Engineer: What surface does this nanobody cover on its target, a GntR family transcriptional regulator from Bacillota?

Target: MIIKIDSISQIPIYLQLRNEIVRGLGLGLLERGEELPAIRKIADELNINPMTVQKTFNILKAEGFIEIDRRSGARIYRDGNLKDKNFIESLRNQVIEAKARGYSFDDILKVLEEVRDV

Starting nanobody: EVQLVESGGGLVQAGDSLRLSCTASGRIDSFKAVAWFRQAPGKEREFVSVIRIRFGVADYADSVRGRFSISADSAKNTVYLQMNSLKPEDTAVYYCAVSVSGTGLLLGLPSEYDHWGQGTQVTVSS

A model of the two together, with the target as the first chain:
Amino acid sequence: MIIKIDSISQIPIYLQLRNEIVRGLGLGLLERGEELPAIRKIADELNINPMTVQKTFNILKAEGFIEIDRRSGARIYRDGNLKDKNFIESLRNQVIEAKARGYSFDDILKVLEEVRDV
Amino acid sequence: EVQLVESGGGLVQAGDSLRLSCTASGRIDSFKAVAWFRQAPGKEREFVSVIRIRFGVADYADSVRGRFSISADSAKNTVYLQMNSLKPEDTAVYYCAVSVSGTGLLLGLPSEYDHWGQGTQVTVSS
Repeated sequence: MIIKIDSISQIPIYLQLRNEIVRGLGLGLLERGEELPAIRKIADELNINPMTVQKTFNILKAEGFIEIDRRSGARIYRDGNLKDKNFIESLRNQVIEAKARGYSFDDILKVLEEVRDV
Repeated sequence: EVQLVESGGGLVQAGDSLRLSCTASGRIDSFKAVAWFRQAPGKEREFVSVIRIRFGVADYADSVRGRFSISADSAKNTVYLQMNSLKPEDTAVYYCAVSVSGTGLLLGLPSEYDHWGQGTQVTVSS
């Protein structure tokens, strides 16, 4: 996948990288159980601090998106799912906010259709 | 060793379309990903597009998103790059590359690719 890091953005780099990895998994650009590169390789290739990559991995592990083994490194989670009632409620609230912003239900459905086939 | 042959390059005018082909000597369903890169004179090789063969999932550089489309035909061992609405800044040598075992995270980087074609020239005149 293409990883986009904007060093000038107000969004911290570690959060940008976390969001890119989660997006890649949701779009199928990363597969479940796939090994991630070593922290130093990611840092070198993206020209960012290795501590920033480490922080990203700690957050992804805490959220359950990755597993970390001291011998084999990090990989995308393999088993189960990460379904969460709080996530569903947040999604519901985003749809309600879209209505408050003037989006029609058909506008929202088009967004859903755009991501269905990925 | 895997051999890759690009074809379909040429000279066209701005707004025209071209379709590049990349044919592999091995079966493409054994590869993790096939990508297109391009290099303009005096510039670094840059990512254009990648397709993950197993699931047919594609990604694109922002400069070509919406204009270019990558696809695979496993029966012909061929990956295509359909280039529409071509611009003079698309002028480059286009390279096909395969990643056999690379990570999906870094597939935008040339270092993740194990085998490269010789390239095909695309020239877009204004």

Analyst: It covers the target's N-terminal residues, M1 to K4, a loop running from G28 to P37, and neighboring helices, one carrying K41 and E45. Hydrophobic side chains such as I3, L30 and I42 lie among charged ones, including E31 and E34. The binder meets them with CDR2, CDR3 and some framework residues. All structures and outcomes here are computed predictions, not laboratory measurements. Each variant is built on and compared with the template, meaning the best design so far.

Engineer: In what direction, if any, does L106G/G108A move binding?

Analyst: Sharply downward, in the prediction. In the template's CDR3, L106 rests against target P37 and K41, while G108 makes a backbone hydrogen bond with target M1. The variant cannot be placed reliably. Lost leucine packing or crowding by the new methyl group could be responsible.

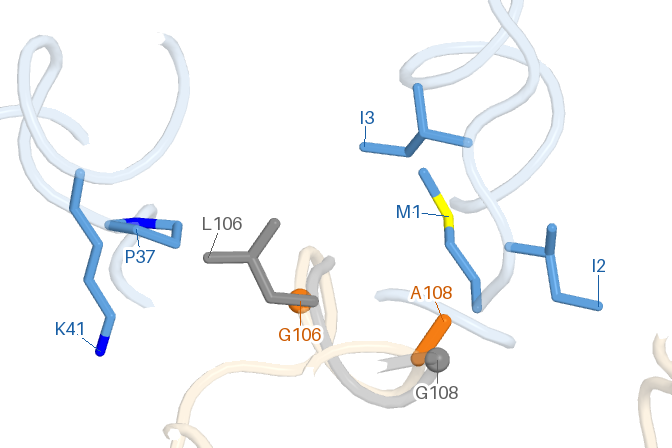
L106G/G108A near target M1, I2, I3, P37 and K41, with old side chains gray, new ones orange and target residues blue. In every panel, a dashed line is a polar contact in that particular model; the text follows the consensus of the predictions, so the two can differ.

Engineer: What does F55L/G104I do to binding?

Analyst: Nothing notable; predicted binding holds steady and the template stays. In CDR2, leucine lies against target E31 as phenylalanine does. In CDR3, I104 keeps the backbone bond to target M1 but trades the one to E34 for packing against L30 and E34. Binder L105 loses contact with L30, so gains and losses may cancel.

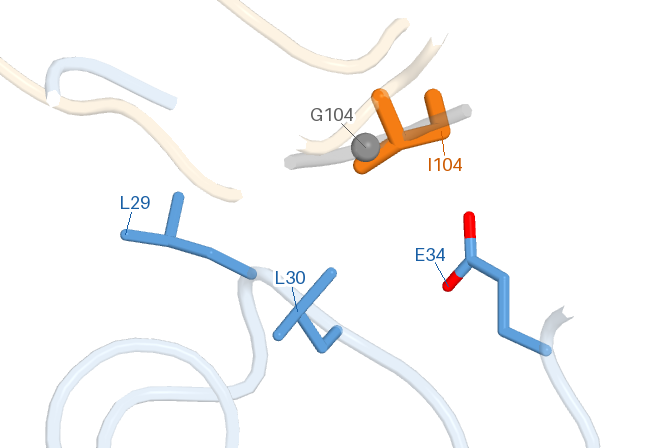
G104I beside target L29, L30 and E34.

Engineer: Claim: the R52D variant and the template bind about equally. True or false?

Analyst: False; the variant is predicted to bind worse. R52 in CDR2 forms salt bridges with target E31 and E34 and a hydrogen bond to the L29 backbone. Aspartate makes no lasting contact. A short, negative side chain probably suits this acidic loop poorly.

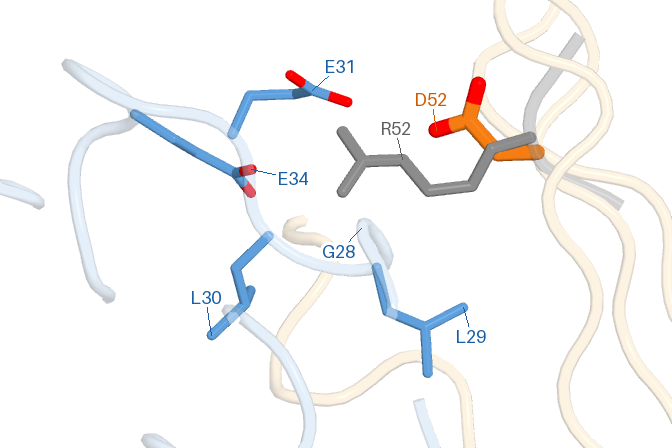
R52D beside target L29, E31 and E34.

Engineer: Is R52L/L109P an upgrade or a downgrade?

Analyst: A predicted downgrade. L52 exchanges arginine's polar contacts for packing against target L29. P109 in CDR3 still touches target E45, as leucine does, but the hydrogen bonds from binder G108 to M1 and binder S111 to E45 disappear. Proline's constrained backbone may distort the loop, though this pair does not isolate it.

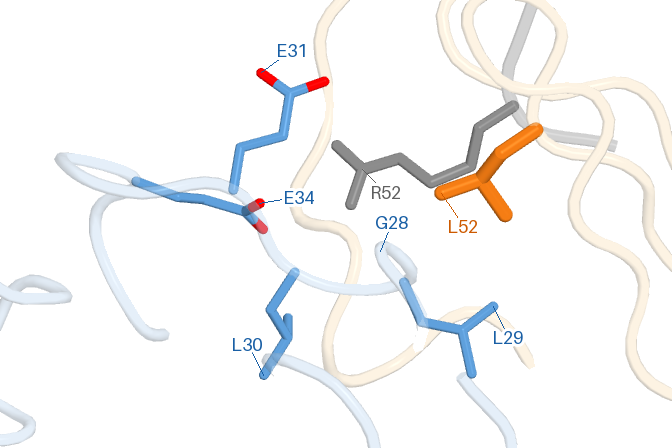
R52L with target L29, E31 and E34.

Engineer: With G104R, does the binder become less sticky toward the target?

Analyst: Yes, it is expected to be far less sticky. Glycine's backbone bonds to target M1 and E34, whereas the arginine variant has no dependable bound structure. Since isoleucine is tolerated here alongside F55L, glycine does not seem essential. Arginine's length or charge may be hard to accommodate beside target L30.

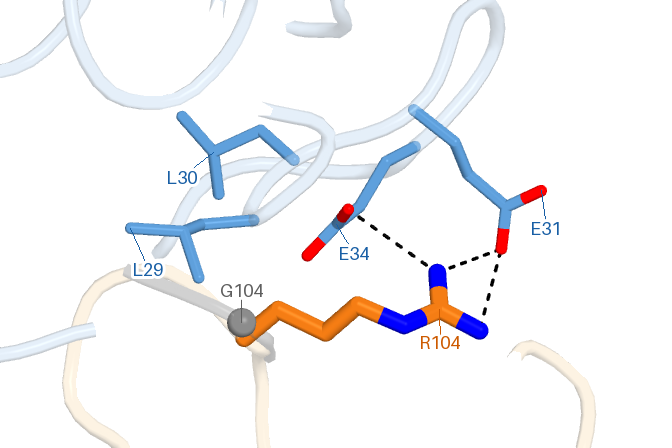
G104R near target L29, L30, E31 and E34.

Engineer: Does E112K weaken or strengthen the binder's grip?

Analyst: It weakens the modelled grip. E112 in CDR3 forms a salt bridge with target K41, and lysine puts a like charge there instead. Binder L106 also loses its contact with K41. Turning attraction into repulsion is a plausible cause.

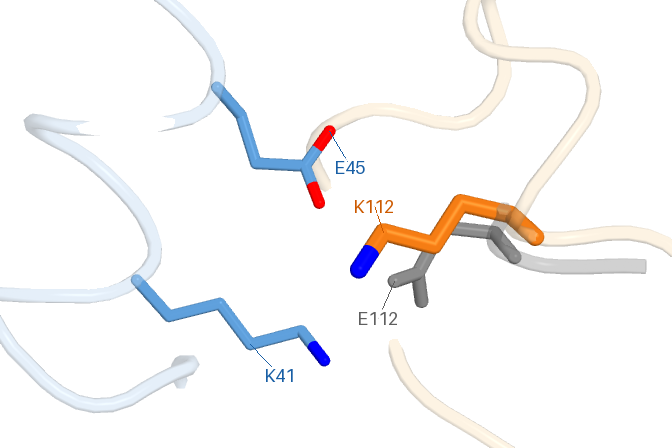
E112K with target K41 and E45.

Engineer: Which way, if at all, does T103L/E112D move binding?

Analyst: Downward, by the computation. Binder T103 sits against target P37, and E112 pairs with target K41; the variant's contacts are too uncertain to describe. Aspartate keeps the charge with less reach, while leucine adds bulk and removes a hydroxyl. Either could matter.

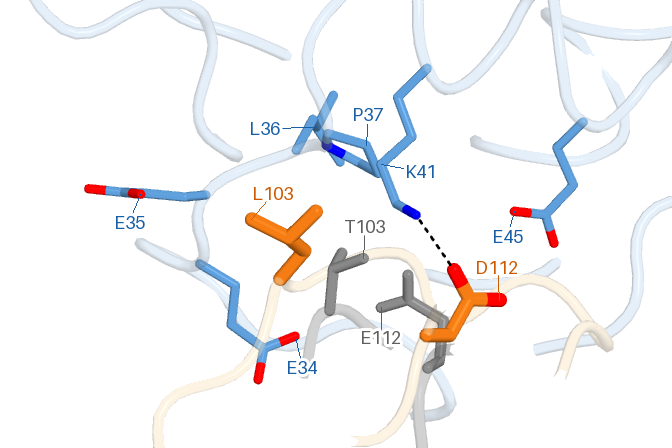
T103L/E112D near target E34, P37, K41 and E45.

Engineer: What does L106I do to binding?

Analyst: It greatly weakens predicted binding. Leucine fits against target P37 and K41, but with isoleucine no trustworthy arrangement emerges. The two have the same size and similar hydrophobicity, which suggests that shape matters: isoleucine branches closer to the backbone.

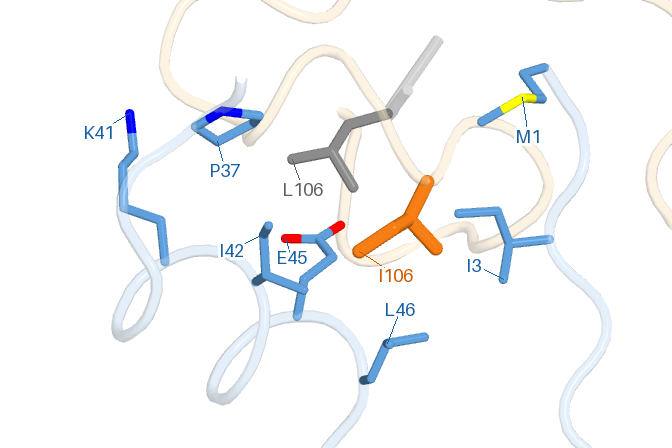
L106I among target P37, K41, I42 and E45.

Engineer: Claim: R54H/L105F binds about as well as the template. True or false?

Analyst: False; its computed binding is worse. L105 in CDR3 nestles among target M1, I3, I21, L30, P37 and I42. Phenylalanine occupies the same hydrophobic pocket, gaining L36 and losing M1. In CDR2, R54 grazes target E31, while histidine has no consistent contact. The rigid ring may fit less well, or the lost positive charge may count.

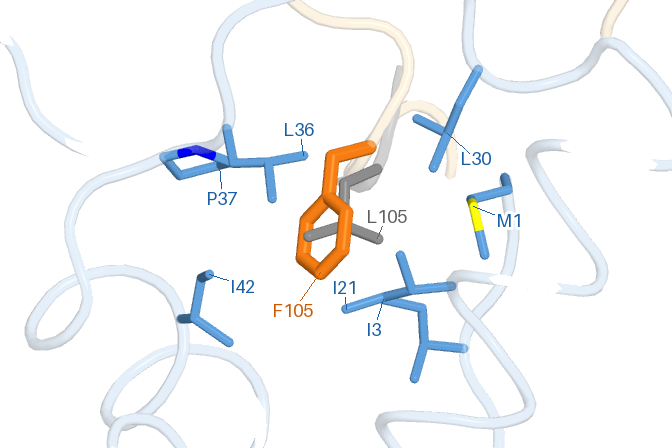
L105F among target M1, I3, I21, L30, L36, P37 and I42.

Engineer: For binding, is R52L/G102S an upgrade or a downgrade?

Analyst: A predicted upgrade, and it becomes the template. L52 again gives up the salt bridges to lie against target L29. In CDR3, S102 brushes target E34, where glycine has no stable contact. Binder T103 gains a hydrogen bond to E34, and binder D59 a salt bridge to target R23. Neither substitution is isolated, but the contrast with R52L/L109P suggests that the accompanying change matters.

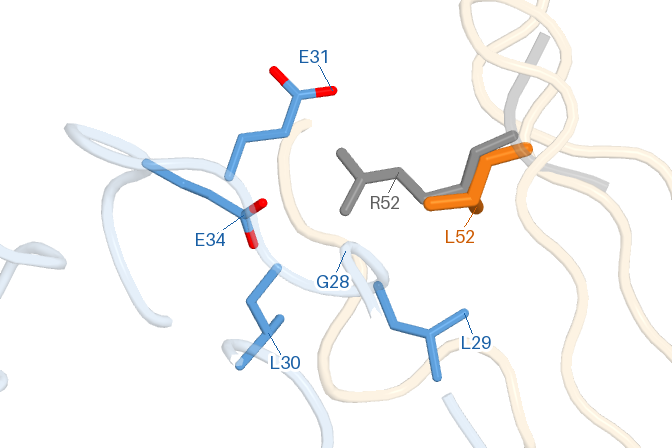
R52L alongside target G28, L29, L30, E31 and E34.

Engineer: Does D59F/G108V make the binder less sticky?

Analyst: Yes, much less sticky in the prediction. D59 in CDR2 bonds to the target's I2 backbone, pairs with R23 and touches L29, while binder G108 bonds to M1. The variant has no reliable placement. Phenylalanine cannot supply aspartate's polar interactions, and valine may strain a position suited to glycine, so both are suspects.

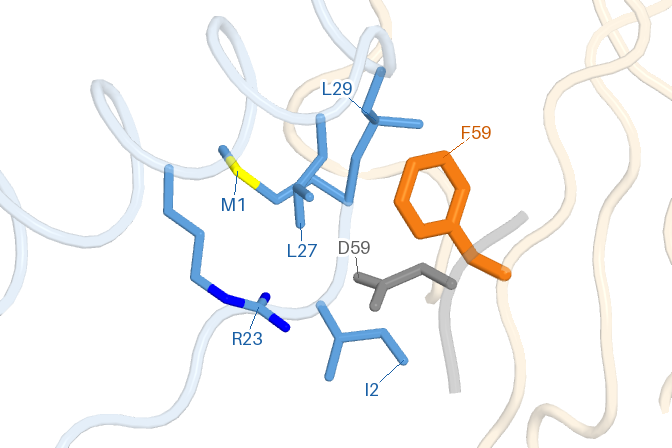
D59F near target I2, R23 and L29.

Engineer: Does L107T strengthen or weaken the grip?

Analyst: It severely weakens the predicted grip. L107 in CDR3 only skims target M1, yet threonine leaves the bound arrangement unresolved. So light a contact does not explain the loss; perhaps leucine supports the loop's own shape.

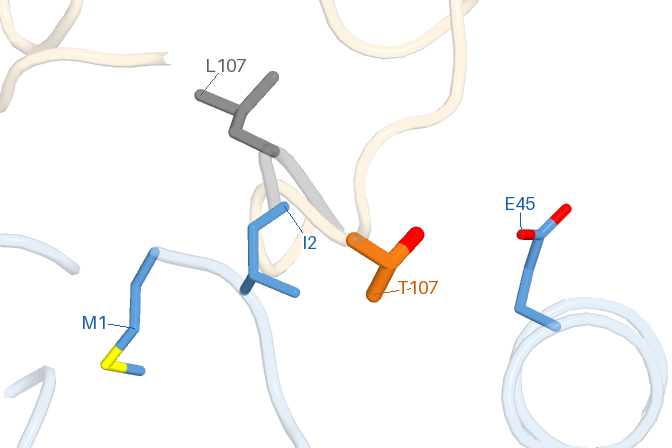
L107T near target M1, I2 and E45.

Engineer: In what direction, if any, does L106E shift binding?

Analyst: Far downward, as modelled. In this template, L106 lies against target P37, K41 and E45. Glutamate might seem a partner for K41, but no credible complex results. It would also bring negative charge near E45 and replace a nonpolar shape that even isoleucine seems unable to mimic.

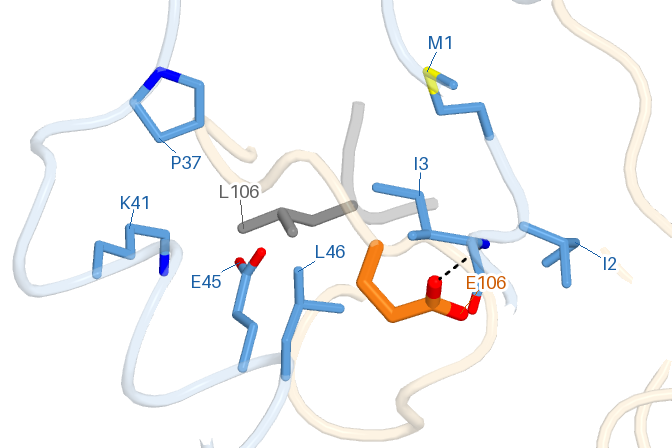
L106E with target P37, K41 and E45.

Engineer: What effect does F55N have on binding?

Analyst: It strengthens predicted binding and joins the template. Phenylalanine leans on target E31, whereas asparagine hydrogen-bonds to the backbone of target G28. Target R23 loses both its salt bridge with binder D59 and its like-charge encounter with binder R65. A small amide may suit this polar loop edge better than a hydrophobic side chain.

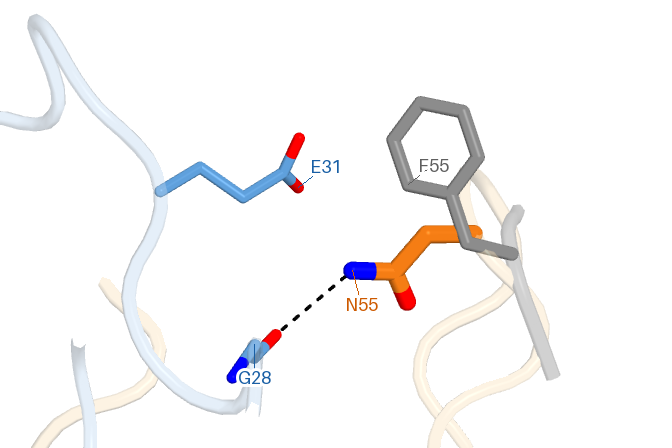
F55N beside target G28 and E31.

Engineer: Claim: L107I and the template bind about equally. True or false?

Analyst: False; the variant is expected to bind worse. Isoleucine makes fuller contact with target M1 than leucine does, so the contacts do not account for it. Both isoleucine and threonine branch next to the backbone, which this part of CDR3 may tolerate poorly.

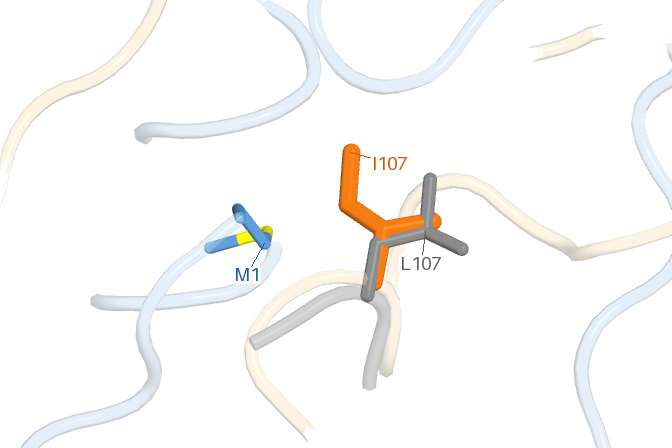
L107I beside target M1.

Engineer: Is T103S/L109K an upgrade or a downgrade?

Analyst: An upgrade in predicted binding, and both substitutions are kept. S103 retains threonine's hydrogen bond to target E34 and contact with P37, but drops its bond to the E35 backbone. K109 lies against target E45 as leucine does and adds a hydrogen bond to its backbone. Lysine's long chain and terminal amine may suit that spot, though the credit cannot be assigned to either substitution.

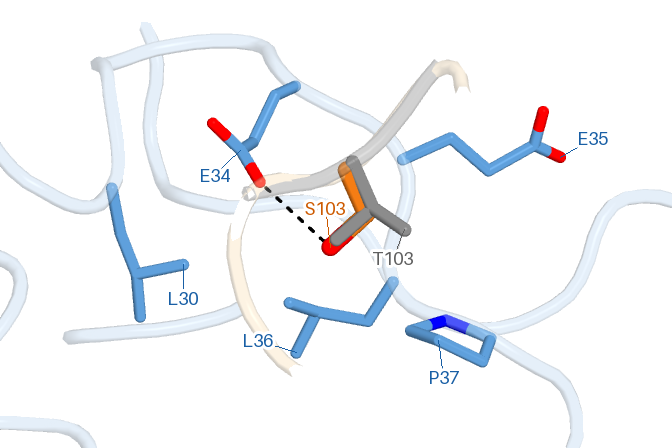
T103S near target E34, E35 and P37.

Engineer: Which design is best overall?

Analyst: The one carrying R52L/F55N/G102S/T103S/L109K: EVQLVESGGGLVQAGDSLRLSCTASGRIDSFKAVAWFRQAPGKEREFVSVILIRNGVADYADSVRGRFSISADSAKNTVYLQMNSLKPEDTAVYYCAVSVSSSGLLLGKPSEYDHWGQGTQVTVSS

It is predicted to bind far better than the starting nanobody, with a confidently modelled interface. Even without R52, the target's acidic loop has partners: binder K32 in CDR1 forms salt bridges with E31 and E34, while binder R54 pairs with E31 and N55 hydrogen-bonds to it.

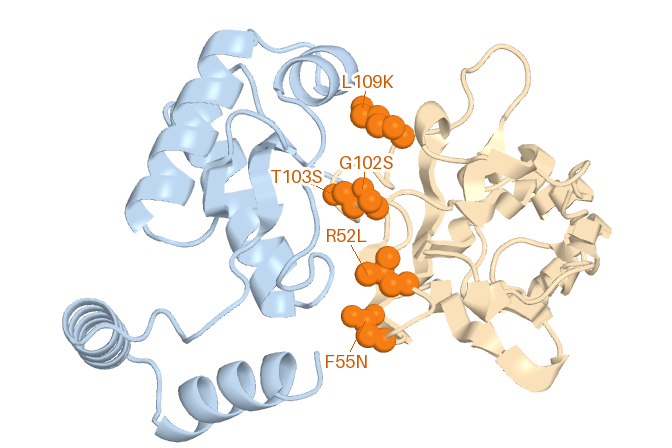
The final complex, with the target pale blue, the binder pale orange and side chains that differ from the start as orange spheres.

Engineer: What does this target want from a binder?

Analyst: The predictions favor a CDR3 built around leucines: L105 in the target's hydrophobic pocket, L106 against P37 and the helix bearing K41, and L107 possibly shaping the loop. On either side, binder G104 and G108 hold target M1 through backbone hydrogen bonds.

Around that core, they favor polar partners: a hydroxyl at binder 103 for target E34, S111 and K109 for target E45, and glutamate at 112 for target K41. In CDR2, they favor a small amide at 55 for the target's G28 backbone, leucine at 52 against L29, and retaining D59 for the I2 backbone. The support for L52 comes together with S102, and that for S103 together with K109.

They disfavor aspartate at binder 52, arginine at 104, lysine at 112 and every replacement tried at 106 or 107, even isoleucine. Phenylalanine at 105, larger residues at 108 and proline at 109 also warrant caution, although each appears only in paired substitutions.